The target is late blight resistance protein homolog R1A-3, from Solanoideae, possibly a single domain of it.

Target sequence: MGIQNVKKLGIRGYETDSNSIRDSGFLNNLVHLQQLETLSFIGCFPLLPSSAKAFPATLKKLKLGETYISWSYLDIVAELPNLEVLKLMDFACDGNEWYPNVRGFTRLNLLLIEVCYLKYWKATNDNFPVLERLVLRSCYNLKEIPIEFAEIHTLQLIELTRCLRELEESAARI

Starting minibinder: MLTEEEIEELIEAVKDSPISEEDAEELAALFGSKRTYIAPDGDTYAIFGFPRSDGKFNYMAAEID

A model of the two together, with the target as the first chain:
Amino acid sequence: MGIQNVKKLGIRGYETDSNSIRDSGFLNNLVHLQQLETLSFIGCFPLLPSSAKAFPATLKKLKLGETYISWSYLDIVAELPNLEVLKLMDFACDGNEWYPNVRGFTRLNLLLIEVCYLKYWKATNDNFPVLERLVLRSCYNLKEIPIEFAEIHTLQLIELTRCLRELEESAARI
Amino acid sequence: MLTEEEIEELIEAVKDSPISEEDAEELAALFGSKRTYIAPDGDTYAIFGFPRSDGKFNYMAAEID
């Protein structure tokens, strides 16, 4: 297979009027990129893979923007075995609650969330066991970082920009 | 249709990891038709358009050497 050197791809998709894309061919071809490390989906609802196995296992960095997916979709992302960086930009996830339901994100060291409606975030150190940096930008409804993040021994930096004072106070207690 | 702002966002995601033209042609065979975009800084990108059931396109990009 001659595409082994492709390390980064960006994808721009657009909302469809109907059901999820069937037989697109795109998802079946994505796993052939055996050296892919960085993948960005911008506005690609519903192009996103429906299972972790549809992503290349080599993937280290994932960016989602304007995808408007459920926060619960991230349970699929959490199963990616080598993911180190997750960036959620520009209403990547829709809704006000994020309650991770799996122990995934086993290698995730950077979580960046920018521009979202997240209000209630219920998570523990088991959901982000090796997280080193948490970056929150323009998270206007979020007042509290999960207190159990104080037990993430690898956590070195919590960076807040254009967030509520209450969130700054919450982060200071971690 | 891909706007100029959308192109800029897409190419930023893939810069600094160029692939060969041969690899870009293989991507086109898998994902859709390719065109070449030369950014203002002179770097070259492949933009791939792949069709949707509604007759519109989704787009993919990679930097090429």

Every structure and every effect on binding described here is computed, not measured.

The first step is L2H + F31Y. The binder's Leu2 rests against the target's Arg12, while Phe31, in the second helix, sits among the target's Phe26, Asn29 and Leu33. The pair is predicted to impair binding severely, and the model finds no convincing placement for the binder. Both mutations add polarity, and a hydroxyl may be unwelcome in the largely greasy surroundings of Phe31, but either could be responsible.

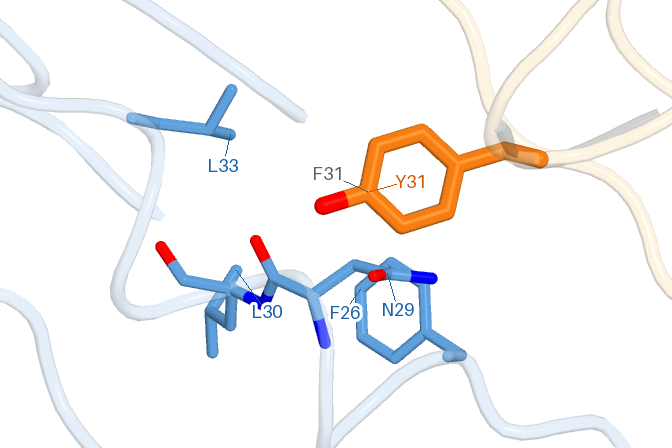
F31Y beside the target's Phe26, Asn29, Leu30 and Leu33, with the old side chain in gray, the new one in orange and target residues in blue. Here and below, any dashes link polar atoms that lie close in one sampled model; the text counts only contacts that most of the models share.

Next comes N58F + A61H, both in the binder's third strand. Asn58 touches the target's Gly13 and Leu47 and hydrogen bonds to the backbone of Tyr14, and Ala61 pairs backbone to backbone with the target's Gly10. By the model, this variant is much less likely to bind, and its position is uncertain. Two bulky rings may crowd a strand that has to lie close to the target.

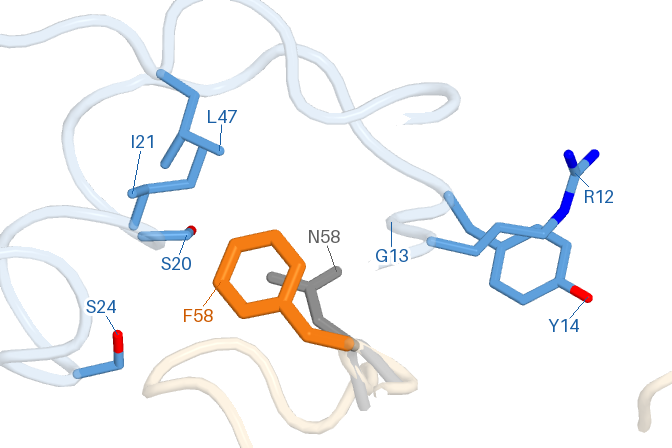
N58F with nearby target residues, including Gly13, Tyr14 and Leu47.

S17D alters a binder loop residue that leans on the target's Lys8. Predicted binding is about the same. The aspartate forms a salt bridge with Lys8 and also reaches the target's Lys7, and the binder's Arg52 picks up a hydrogen bond to the target's Thr16. The new charge pair may earn little because water competes for both partners. The starting design remains the incumbent.

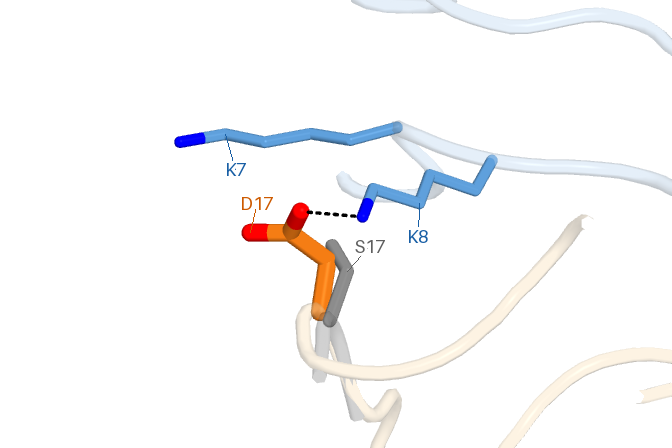
S17D next to the target's Lys7 and Lys8.

In the same loop, K15W replaces a lysine whose backbone hydrogen bonds to the target's Lys8. The mutation is predicted to impair binding greatly, leaving no reliable model of the complex. A backbone bond does not itself require lysine, so the trouble may be that tryptophan's large ring clashes or bends the loop out of position.

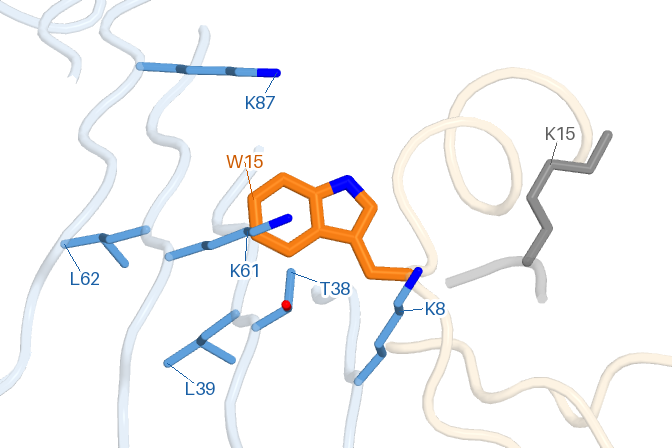
K15W laid onto the earlier design's pose, with target residues including Lys8, Thr38, Lys61 and Lys87.

E26A shortens a glutamate in the binder's second helix that touches the target's Gly2 and hydrogen bonds to the backbone of Gly2 and Ile3. The design is about as likely to bind as before, by the model. Alanine gives up those bonds but lies against Ile3, as the binder's Asp23 now does too. The glutamate appears dispensable, though the mutation is not kept.

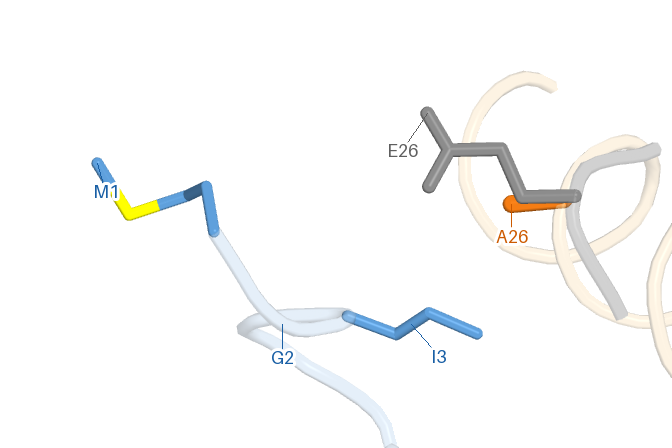
E26A near the target's Met1, Gly2 and Ile3.

The next step combines V14T + T44K. The binder's Val14, in a loop, lies against the target's Lys8 and Leu9, whereas Thr44, in the second strand, has no lasting contact with the target. Together they are predicted to improve binding, and this design becomes the incumbent.

Threonine, shaped much like valine, keeps the same neighbors, and Lys44 stays clear of the target. Elsewhere, the binder's Asp23 gains a hydrogen bond to the target's Asn5, and Tyr59 settles against the target's Arg12. The binder's Leu2 eases away from Arg12, and Glu6 no longer presses on the target's Tyr14. These small shifts do not clearly explain the gain or assign it to either mutation.

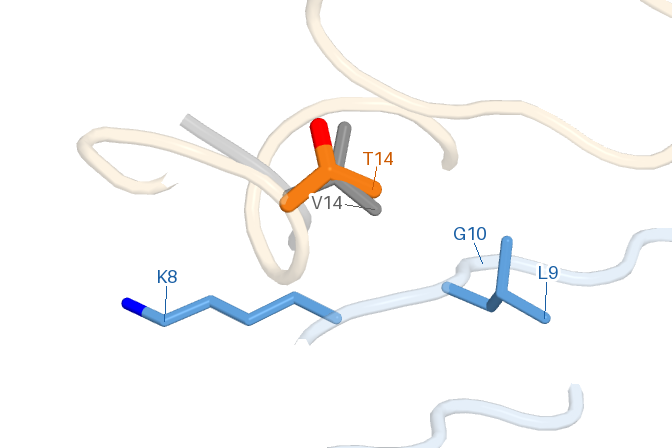
V14T alongside the target's Lys8, Leu9 and Gly10.

E6A + E9T removes two acids from the binder's first helix. Glu6 touches the target's Arg12 and hydrogen bonds to Tyr14. Glu9 forms a salt bridge with Arg12 and contacts Ile42, though it also sits near the target's acidic Glu66 and Asp90. The result is far less likely to bind, by the model, and has no dependable pose. Losing the polar grip around Arg12 probably outweighs any relief from repulsion.

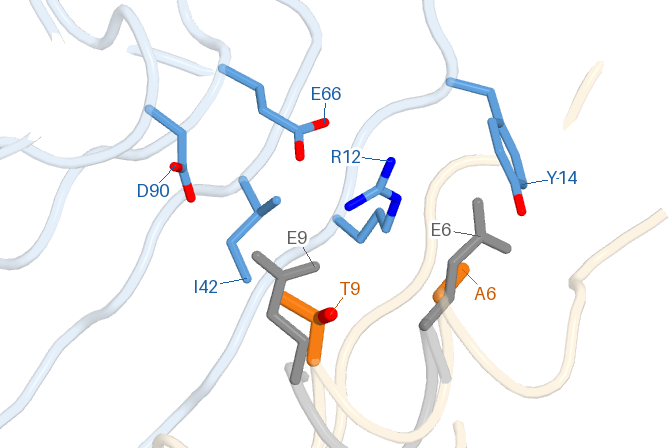
E6A + E9T with the target's Arg12, Tyr14, Ile42, Glu66 and Asp90.

L2H + A62Y changes two lightly engaged binder residues. Leu2 now only grazes the target's Arg12 and Tyr14, and Ala62, in the third strand, just brushes its Lys8 and Leu9. Predicted binding is severely impaired, and the binder cannot be placed with confidence. Tyrosine may not fit where alanine did, but His2 has now appeared in two such variants and cannot be ruled out.

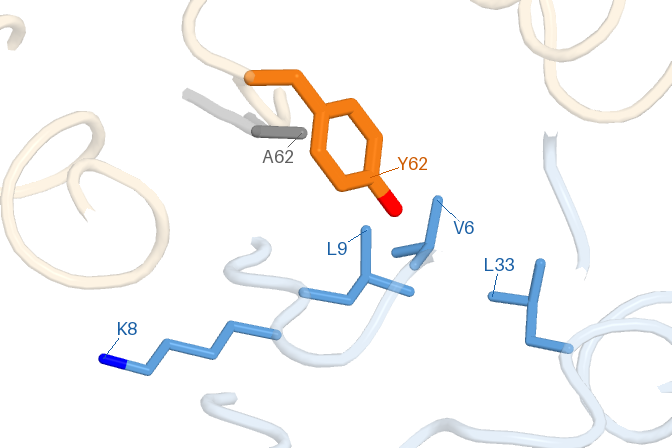
A62Y near the target's Val6, Lys8, Leu9 and Leu33.

N58D puts a charge on the binder residue that touches the target's Gly13 and hydrogen bonds to the Tyr14 backbone. The model sees essentially no change in the likelihood of binding. Aspartate keeps both interactions and adds a salt bridge with the target's Arg22. However, that arginine is now close to the binder's like-charged Arg52, and the binder's Leu27, Phe31 and Tyr59 lose some packing. The effects may cancel, and the incumbent keeps Asn58.

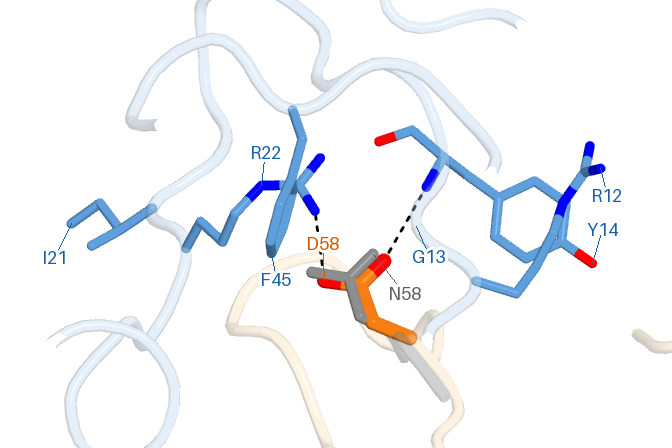
N58D among target residues including Gly13, Tyr14 and Arg22.

In P18A + M60F, the binder's Pro18 is a loop residue with no persistent target contact, while Met60, in the third strand, lies against the target's Leu9 and Ile11. This variant is much less likely to bind, by the model, and no trustworthy complex emerges. A rigid phenyl ring may need more room than flexible methionine, although removing the proline could also loosen the loop.

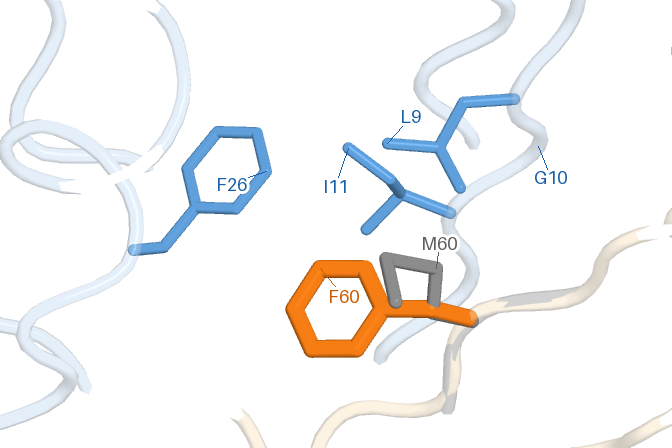
M60F facing the target's Leu9, Gly10, Ile11 and Phe26.

A13K lengthens a binder loop residue that only skims the target's Lys8, Thr38 and Ser40. The mutation is predicted to impair binding sharply, and the binder's placement becomes uncertain. The target's Lys8, Lys63 and Lys87 are all nearby, so another long, positive side chain is probably repelled.

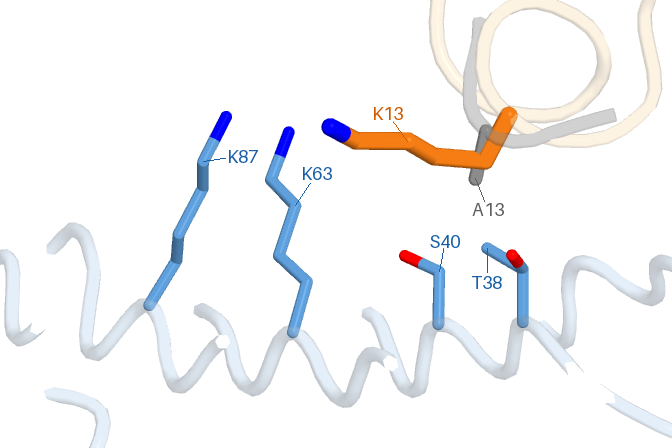
A13K near the target's Thr38, Ser40, Lys63 and Lys87.

A13D + A29K gives the same lightly touching alanine the opposite charge, and also changes the binder's Ala29, a second-helix residue with no steady hold on the target. By the model, the design is more likely to bind, and it takes over as the incumbent.

Asp13 meets the target's Lys63 in a salt bridge, Lys29 finds no regular partner, and the binder's Tyr59 lets go of the target's Arg12. An acid suiting this lysine-rich patch would fit both results at position 13, but Lys29 may contribute too.

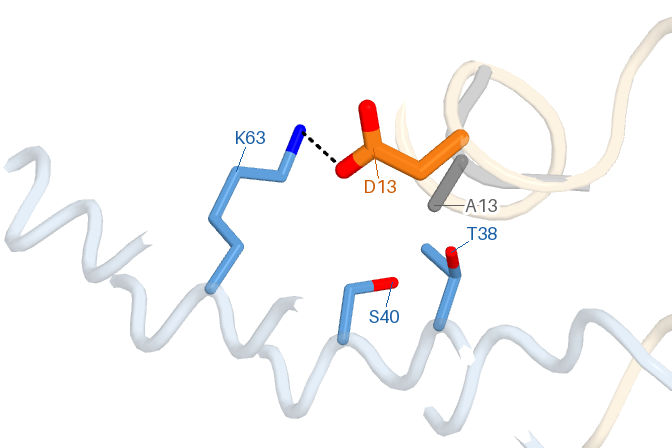
A13D with the target's Thr38, Ser40 and Lys63.

The following step is E9L + E26N. The binder's Glu9 pairs with the target's Arg12 and touches Ile42, and Glu26 hydrogen bonds to the backbone of the target's Gly2 and Ile3. The combination is predicted to impair binding. Leu9 loses the salt bridge and hardly reaches Ile42, while Asn26 rests on Gly2 without the hydrogen bonds. Since alanine was tolerated at position 26, the lost salt bridge is the likelier cause, though it is not tested alone.

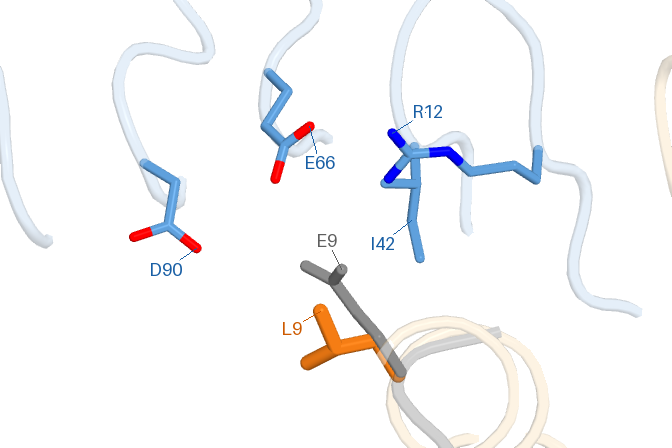
E9L near the target's Arg12, Ile42, Glu66 and Asp90.

L2F + D54N changes the binder's Leu2, at the fringe of the target's Arg12 and Tyr14, and Asp54, a loop residue without a stable target contact. The variant is less likely to bind, by the model. Phe2 is no more engaged than leucine was, and Asn54 gains a hydrogen bond through backbone atoms with the target's Asp17. These contacts do not account for the decline.

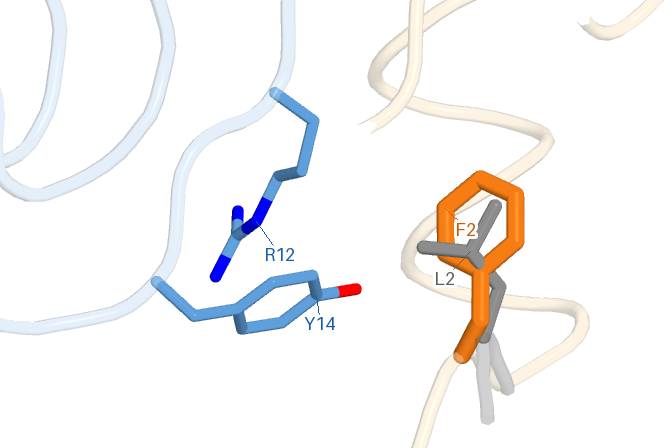
L2F beside the target's Arg12 and Tyr14.

M60A trims the binder's methionine that lies against the target's Leu9 and Ile11. It is predicted to improve binding greatly, and it is carried into the incumbent.

Alanine itself makes only glancing contact with the target's Leu9, Gly10, Ile11 and Phe26, but other binder residues close in. Phe31 reaches the target's Leu9, Leu30 meets its His32, and Asn58 shifts from its Gly13 to Phe26. Methionine may have been propping the two surfaces apart, which would also fit the poor result for the variant with phenylalanine here.

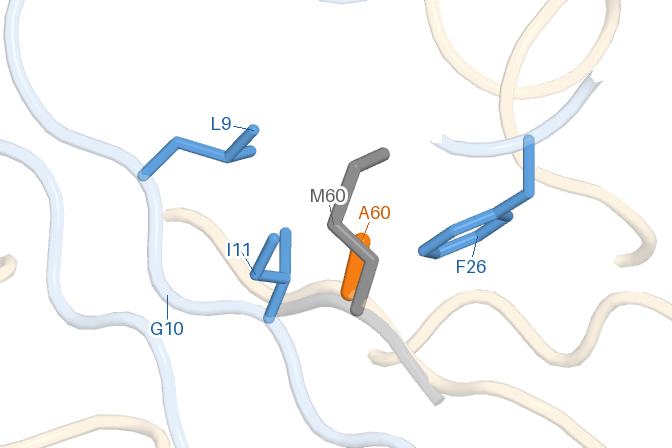
M60A facing the target's Leu9, Gly10, Ile11 and Phe26.

E8L swaps a glutamate in the binder's first helix that has no sustained contact with the target. Predicted binding hardly moves. Leucine does not engage the target either, so the position probably has little say in the interface, and the incumbent stands.

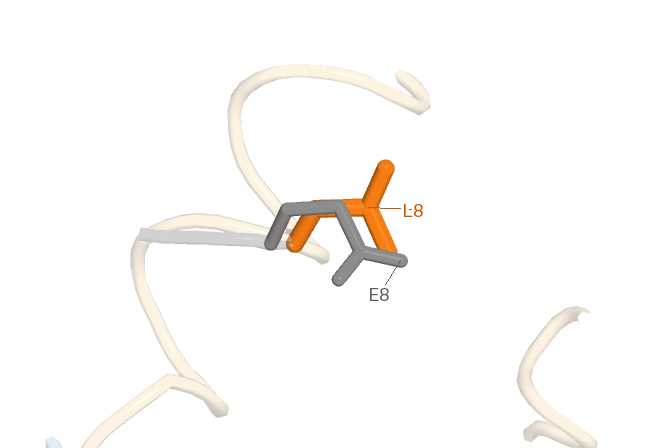
E8L, with no target residue close enough to be drawn.

The best design overall carries A13D + V14T + A29K + T44K + M60A. By the model, it is far more likely to bind than the starting minibinder, and its interface is predicted with confidence.

Final sequence: MLTEEEIEELIEDTKDSPISEEDAEELAKLFGSKRTYIAPDGDKYAIFGFPRSDGKFNYAAAEID

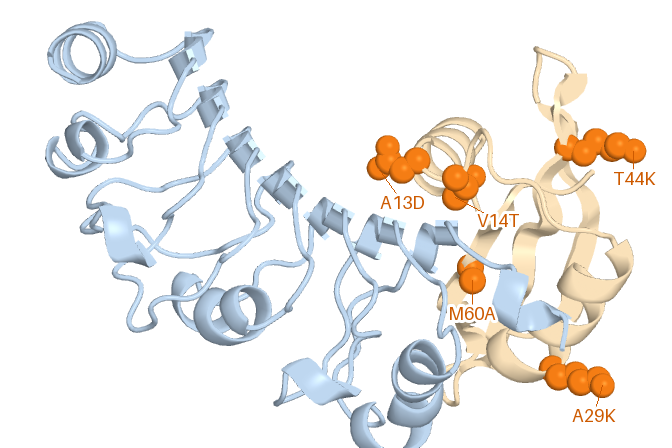
The whole final complex, with the target in pale blue, the binder in pale orange and the side chains that differ from the start as orange spheres.

The predictions favor a binder whose third strand lies snugly along the target, with Tyr59 and Ala61 pairing through their backbones with the target's Arg12 and Gly10. Between them, position 60 does best when small, the clearest gain traceable to one mutation. Hydrophobic binder residues supply the surrounding packing: Leu10 on the target's Gly10 and Ile11, Ile19 and Leu27 on Val6, Leu30 on Ile3 and His32, and Phe31 and Phe50 on Phe26.

The modelled interface also favors acids facing the target's positive residues, with the binder's Glu6 and Glu9 at Arg12, and Glu12 and Asp13 at Lys63. Not every salt bridge pays, as aspartate at binder position 17 or 58 leaves predicted binding unchanged. The predictions argue against lysine at binder position 13, tryptophan at 15 and stripping the acids that face Arg12. On the weaker evidence of paired mutations, they also discourage replacing Leu2, making Phe31 more polar or adding large rings to the third strand.